The target was a tRNA-binding domain-containing protein from Ostreococcus sp. 'lucimarinus', possibly a single domain of the full protein.

Target sequence: MSDDDDDDGAPLCCGEILARVAIDGHDALRLLTIDCGGDAPLKIATNAPNVDVGKKIVVARAGATLRDGTRVTARRVGGVVSEGVVCDSTMVGWSGGGAGTAALLPRDHAVGARAPKTRPRLDGKTTDEGARDAAARETQKAREREEKKAALAAKRAARDAKKAAKKDGES

Starting sequence of the 68-residue minibinder: SLSEDEARYELIRRLKKAGRKEGIELIKRYYREGNRPPFSEYLFYAIINWAQDNGLDFDELMKEVKAQ

Co-folded model of the target and the binder:
């Protein structure tokens, strides 16, 4: 891997939501208190509908540079200072996620750690673990199919042996 | 007309180059075309940034957009 880290600003990181409160006068905005692994939690205003206490999300802190080159800074919105951005999948660069929801991270992703380059499973398994589990299930299905085929073959063999024994007896 | 995704990306793209007057009209048109909050996080942040870069308060801007 010759190109591990081309980040020219603060990396996108895992943040855990500690609190979610309404912002007066704004039906859709929520002010999140987010633990990003630093000395103090951040306050971040968001439109995202899928945020709740205990969830882990991808955060762009002040000093981060978004994929379109935009530098993240603290901004005033809804009468509060927002200290970063809640990212959606398109902002992180993930495939398979939507633009209208926060990019979620699994429970076991470490707070403050870099956001992964590809969208993770939310069940806490690695891609390798998920692939191994799927392979094990397919192996079990294959064994069941082979057992069924063997049983059918044994039944056919018994039928053929019975026919052969009957022919010998007549002869 | 553009799909919701296409309209959103078009607004973001044009806002990056729009001055104060043009940007207000772009956002107002986006709203008139039936697009309503909550906006995606990327569009939300793009509008906040554009407003600040043009000396506008986001909350007052959105009041004007809603009131048109």
């Amino acid at each position: 891997m010759s190109d591990d880290d081309d980040d020219d600003g603060a990396p996108l990181c895992c943040g855990e939501i500690l609190a979610r409160v309404a912002i007066d006068g704004h039906d859709a905005l929520r002010l999140l208190t987010i633990d990003c692994g630093g000395d103090a939690p951040l306050k971040i205003a968001t439109n995202a509908p899928n945020v709740d206490v205990g969830k882990k999300i991808v955060v762009a802190r002040a000093g981060a540079t978004l994929r379109d080159g935009t530098r993240v800074t603290a901004r005033r919105v809804g009468g509060v200072v927002s200290e970063g951005v809640v990212c959606d999948s398109t902002m992180v660069g993930w495939s398979g996620g939507g633009a209208g929801t926060a990019a979620l991270l699994p429970r076991d992703h470490a707070v403050g750690a870099r956001a992964p380059k590809t969208r993770p499973r939310l069940d806490g398994k690695t891609t390798d673990e998920g692939a191994r589990d799927a392979a094990a299930r397919e192996t079990q299905k294959a064994r069941e199919r082979e057992e069924k085929k063997a049983a059918l073959a044994a039944k056919r063999a018994a039928r053929d042996a019975k026919k052969a024994a009957k022919k010998d007896g007549e002869s | 007309s553009l799909s919701e995704d296409e309209a959103r990306y078009e607004l973001i793209r044009r806002l990056k180059k729009a001055g104060r007057k043009e940007g207000i009209e772009l956002i107002k048109r986006y709203y008139r075309e039936g697009n309503r909050p909550p906006f995606s996080e990327y569009l939300f942040y793009a509008i906040i940034n554009w407003a600040q870069d043009n000396g506008l308060d986001f909350d007052e801007l959105m009041k004007e957009v809603k009131a048109q």

The site consisted mostly of strands and loops. It combined nonpolar target residues, including L29, L66, V72, V77, V85, V86 and M91, with polar and charged ones such as N47, R67, D68, R75 and D88. The binder faced it mainly with helix 3, helped by the preceding loop and by helices 1 and 4.

All structures and binding outcomes described here came from a structure prediction model, and none was measured. Each step mutated the working design, meaning the best binder found up to that point, and was judged against it.

The first step, A46R, left predicted affinity about the same. Binder A46, in helix 3, had made no lasting contact with the target, whereas the arginine formed a salt bridge with target D68. Binder K16 already paired with that aspartate, so a second positive partner may have had little to add. The starting sequence remained the working design.

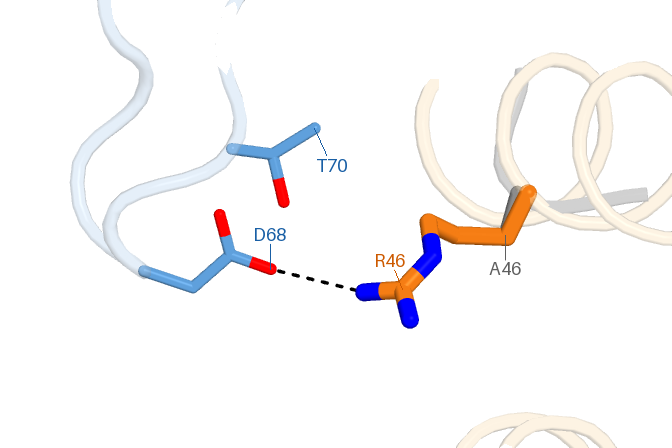
A46R beside target D68 and T70, with the old side chain in gray, the new one in orange and target residues in blue. In every panel, a dashed line is a polar contact in that particular model; the discussion ignores those that don't recur across predictions.

F44R and Y45K, made together in helix 3, were predicted to destabilize the complex severely. Binder F44 had rested against target L29, N47 and V77, while Y45 had covered target L66, V72 and V85 and hydrogen-bonded to the backbone of T73. The model could not place the variant reliably. Putting charges against these largely nonpolar surfaces was probably costly, though the two effects could not be separated. Both mutations were dropped.

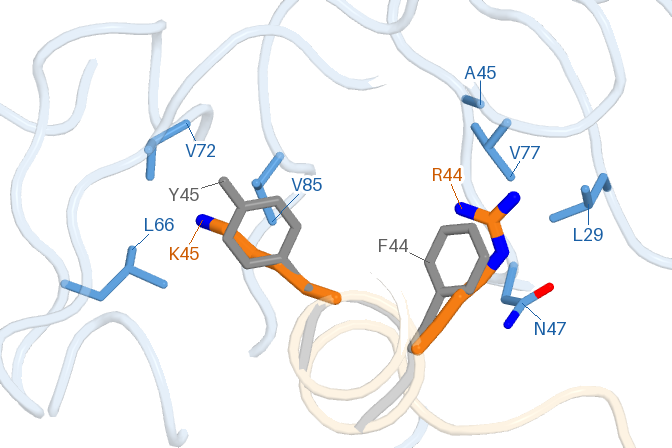
F44R and Y45K laid onto the earlier design's pose, near target L29, N47, L66, V72, V77 and V85.

With S40G and Y42E, predicted binding became stronger. Position 40, in the loop before helix 3, only grazed the target as either serine or glycine. Binder Y42 had hydrogen-bonded to target D68 and leaned on M91. The glutamate kept the M91 contact, formed a salt bridge with target R67 and hydrogen-bonded to T90, although it lay near the like charge of D88. Neither mutation was tested alone, and both entered the working design.

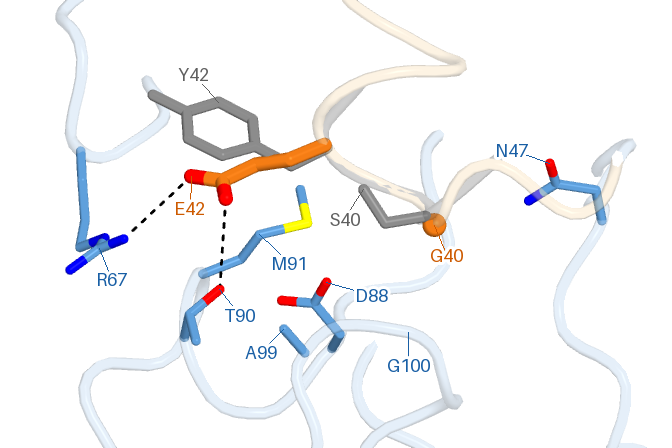
S40G and Y42E with target N47, R67, D88, T90, M91, A99 and G100.

The next step, F44Y, had a strongly negative predicted effect. The binder's phenylalanine had been nestled among target L29, T46, N47 and V77, and with tyrosine no dependable binding arrangement emerged. The residues differ only by a hydroxyl, which suggests that this spot lacked either room or a hydrogen-bond partner for it. F44 stayed.

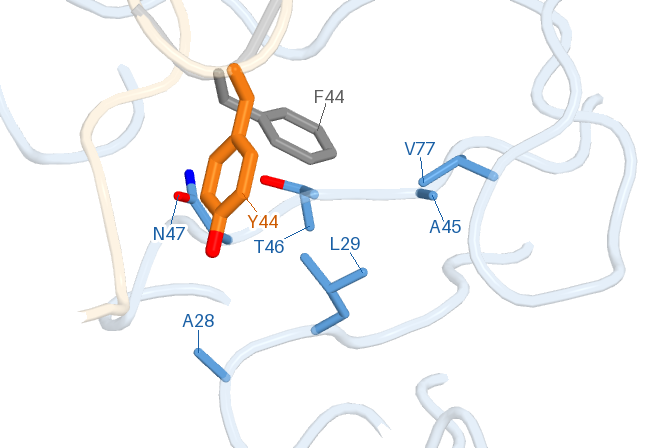
F44Y laid onto the earlier design's pose, with target L29, T46, N47 and V77.

Combining K16E in helix 1 with E41M in helix 3 made predicted affinity decrease sharply. Binder K16 had formed a salt bridge with target D68, and E41 had hydrogen-bonded to target T46, N47 and A48 while touching V86. The variant's position on the target was uncertain. A glutamate at 16 could repel D68, and methionine could not reproduce the hydrogen bonds at 41, so either change might have been responsible. Neither was kept.

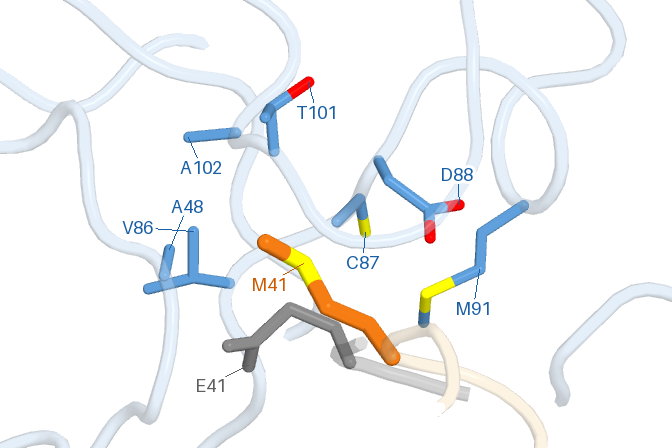
E41M with target A48, V86, C87, D88 and M91.

On its own, E41S also gave much weaker predicted binding. The binder's glutamate had reached target T46, N47, A48 and V86, but the serine variant could not be docked with any certainty. Serine was probably too short either to keep those hydrogen bonds or to make up for them by filling the space. The mutation was discarded.

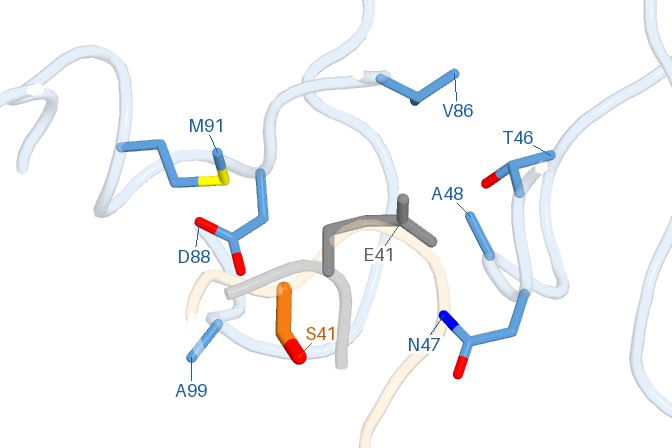
E41S laid onto the earlier design's pose, near target T46, N47, A48 and V86.

E42Q made no appreciable difference to predicted affinity. The neutral amide gave up the salt bridge with target R67 and the hydrogen bond to T90, but it hydrogen-bonded to target D68, kept the M91 contact and removed the like-charge approach to D88. These changes may have balanced out, and a negative charge was evidently not essential here. The working design retained E42.

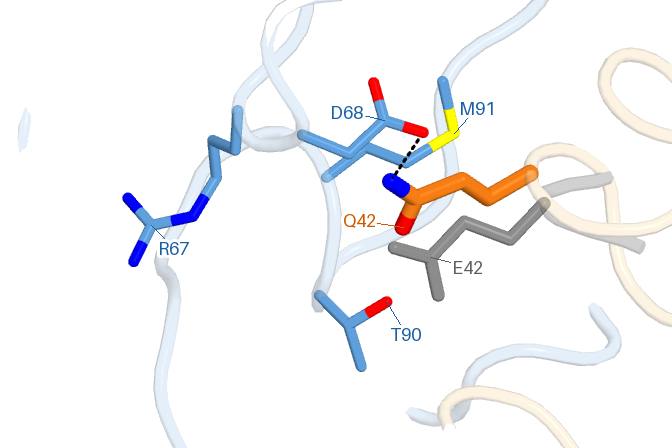
E42Q among target R67, D68, T90 and M91.

For G40Q, the predicted effect was negative and large. The binder's glycine had only brushed target N47, A99 and G100, yet the glutamine variant had no well-defined placement. Since serine had been accommodated earlier, the likeliest reading is that this loop position had room only for a small residue. Glycine was kept.

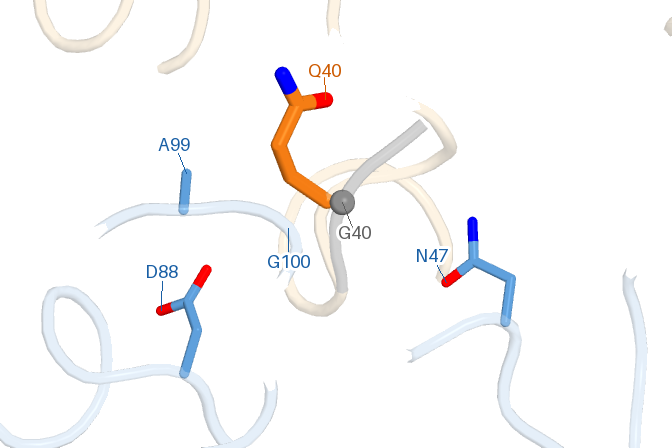
G40Q with target N47, D88, A99 and G100.

N49V, in helix 3, was predicted to stabilize the complex. Binder N49 had hydrogen-bonded to target R75, whereas valine lay against both R75 and T70. Arginine has a hydrocarbon stem and threonine a methyl group, so a compact nonpolar side chain may have suited these neighbors better than an amide. V49 joined the working design.

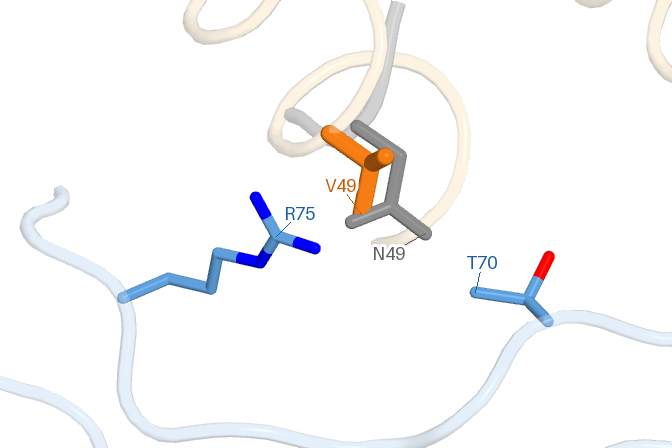
N49V next to target T70 and R75.

Predicted affinity fell steeply with I48Y. Binder I48, also in helix 3, had sat against target R75 and V77. Tyrosine kept V77 and hydrogen-bonded to the backbone of target G78, but lost R75. Farther away, binder E42 lost its salt bridge with target R67, and F44 its contact with target T46. The larger ring seems to have shifted the helix, at a cost that new hydrogen bonds did not repay. Isoleucine stayed.

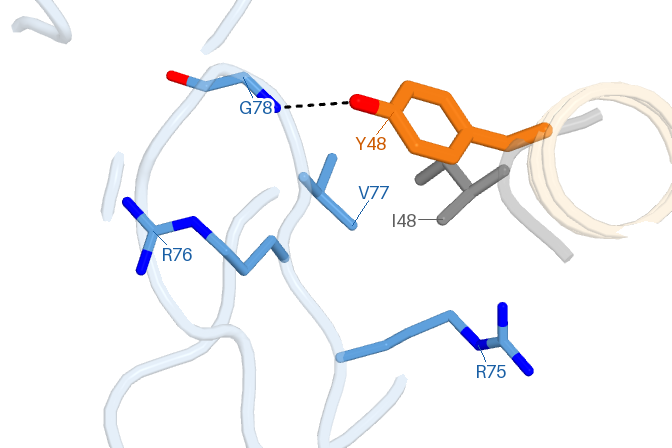
I48Y with target R75, R76, V77 and G78.

Y45G made predicted binding far weaker. The binder's tyrosine had spanned target L66, T70, V72, R75 and V85 and hydrogen-bonded to the backbone of T73. Glycine left only a faint contact with R75, and binder V49 lost its own contact with that arginine. Removing the ring presumably uncovered a broad patch, and glycine may also have loosened helix 3. The mutation was rejected.

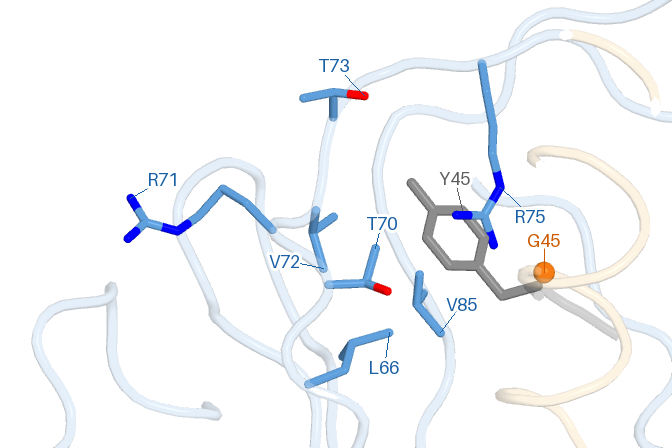
Y45G facing target L66, T70, V72, T73, R75 and V85.

The pair K16G and F39W was predicted to be roughly neutral. Glycine gave up binder K16's salt bridge with target D68 and its hydrogen bonds to D68 and T70. In the loop, F39's backbone hydrogen bond to target N47 dwindled to a glancing contact with tryptophan. Unless the mutations offset each other, these polar interactions contributed little. The working design was unchanged.

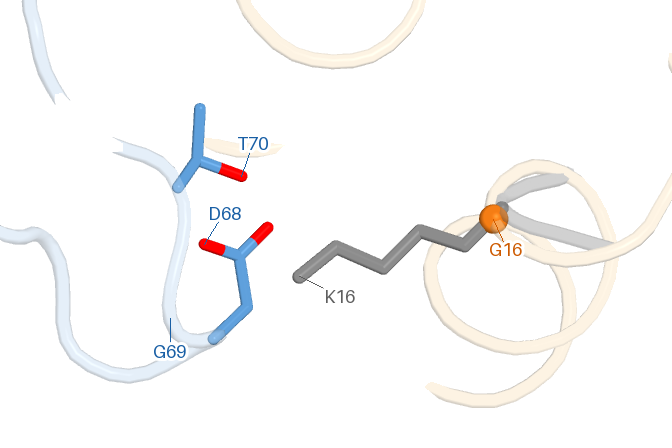
K16G near target D68, G69 and T70.

Y45A together with F58L decreased predicted affinity. Of the tyrosine's many target partners, alanine kept only V85. In helix 4, leucine traded F58's contact with target V77 for H26 and G78, while binder D59 lost its hydrogen bond to the G78 backbone. The decline fitted the earlier result with glycine at 45, although the share due to F58L was unknown. Neither mutation was carried forward.

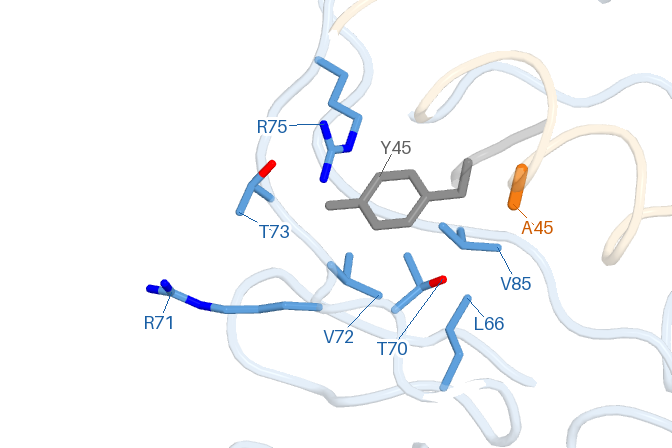
Y45A with target L66, T70, V72, T73, R75 and V85.

E41L increased predicted affinity. Leucine gave up the glutamate's hydrogen bonds to target T46, N47 and A48, but stayed against A48 and V86, added C87, D88 and G100, and made a backbone hydrogen bond to D88. Binder E42 exchanged its salt bridge with target R67 for hydrogen bonds to the backbones of R67 and D68. A snug nonpolar fit apparently outweighed the polar network. Size and shape probably mattered too, given the results with serine and, less conclusively, methionine. L41 entered the working design.

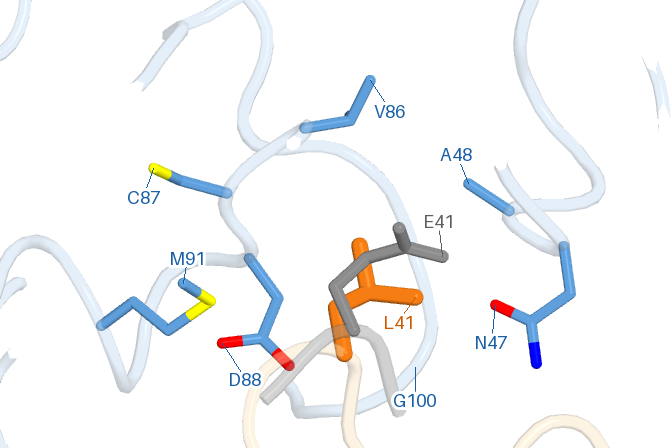
E41L with target N47, A48, V86, C87, D88 and G100.

After K21E, predicted binding was essentially unchanged. This position in binder helix 2 made no persistent target contact with either charge, which probably explains the indifference. Binder Y45 lost its contact with target V72, and Q52 no longer lay against target R75, at no evident cost. Lysine was retained.

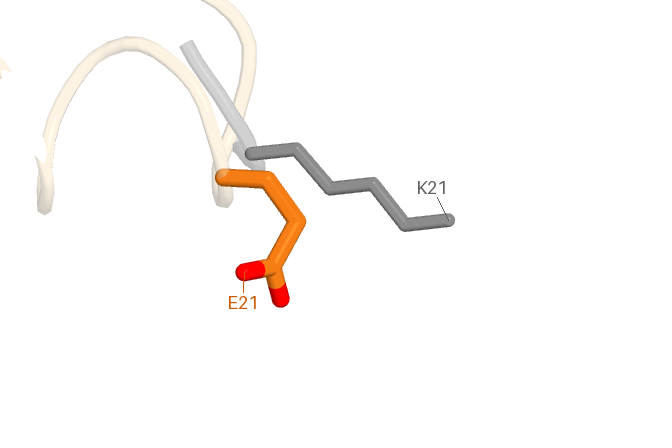
K21E, with no target residue close enough to be drawn.

E4P likewise had no clear predicted effect. Neither residue engaged the target. Proline often disrupts helices, but it may have been tolerated because it sat at the beginning of helix 1, where its missing backbone NH matters least. The mutation was not adopted.

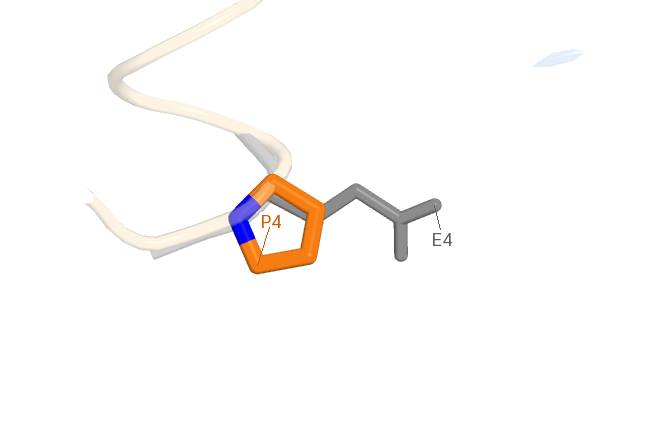
E4P, too far from the target for any of its residues to be shown.

The predicted effect of W50F was positive. Neither aromatic residue at this helix 3 position held a contact with the target. Elsewhere, however, binder F44 gained contact with target T46, I48 with R75 and F58 with V77, while Y45 lost target T70. The smaller ring may have let the binder's helices settle differently, but the contacts did not establish a cause. F50 was carried forward.

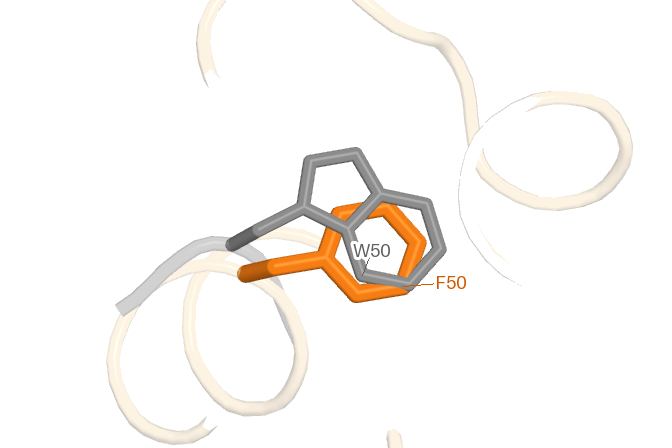
W50F, with no target residue within drawing distance.

L41I was predicted to destabilize the complex greatly. Isoleucine still touched target A48, D88 and G100 and reached M91 and T101, but lost V86, C87 and the backbone hydrogen bond to D88. Binder helix 1 also lost contacts with target R67, D68 and T70. Isoleucine is the same size as leucine but branches nearer the backbone, which probably changed how the binder was seated. Leucine stayed.

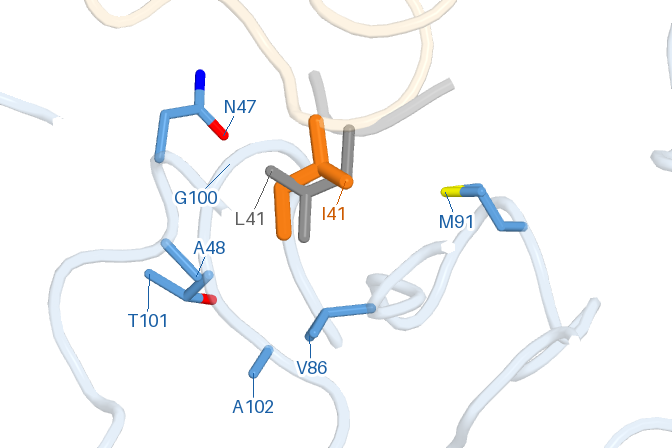
L41I with target A48, V86, M91, G100 and T101.

The best design overall therefore carried S40G, E41L, Y42E, N49V and W50F. Its predicted binding was far stronger than that of the starting design, and its interface was modelled with confidence.

Final sequence: SLSEDEARYELIRRLKKAGRKEGIELIKRYYREGNRPPFGLELFYAIIVFAQDNGLDFDELMKEVKAQ

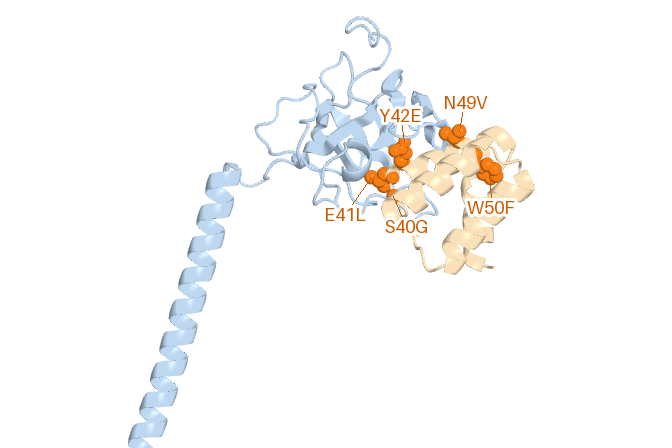
The whole final complex, with the target in pale blue, the binder in pale orange and side chains that differ from the start as orange spheres.

For this target, the predictions favored a closely fitting, mostly nonpolar face on binder helix 3. They preferred leucine at 41 against target A48, V86 and C87, phenylalanine at 44 against target L29, T46 and N47, and tyrosine at 45 across target L66, V72, R75 and V85. Isoleucine at 48 suited target R75 and V77, and valine at 49 suited R75. Position 40 did best when small, position 42 accepted glutamate or glutamine, and phenylalanine at 50 appeared to help indirectly.

Around this core, binder D5 and K16 paired with target R67 and D68, Q52 and D59 hydrogen-bonded to target R75 and H26, and F58 touched target V77. Adding or removing a salt bridge to D68 made little apparent difference. The predictions argued against bulk at 40, serine or isoleucine at 41, tyrosine at 44 or 48, a small residue at 45, and positive charges at 44 and 45 together. On the whole, they rewarded side chains of the right shape more than additional polar contacts.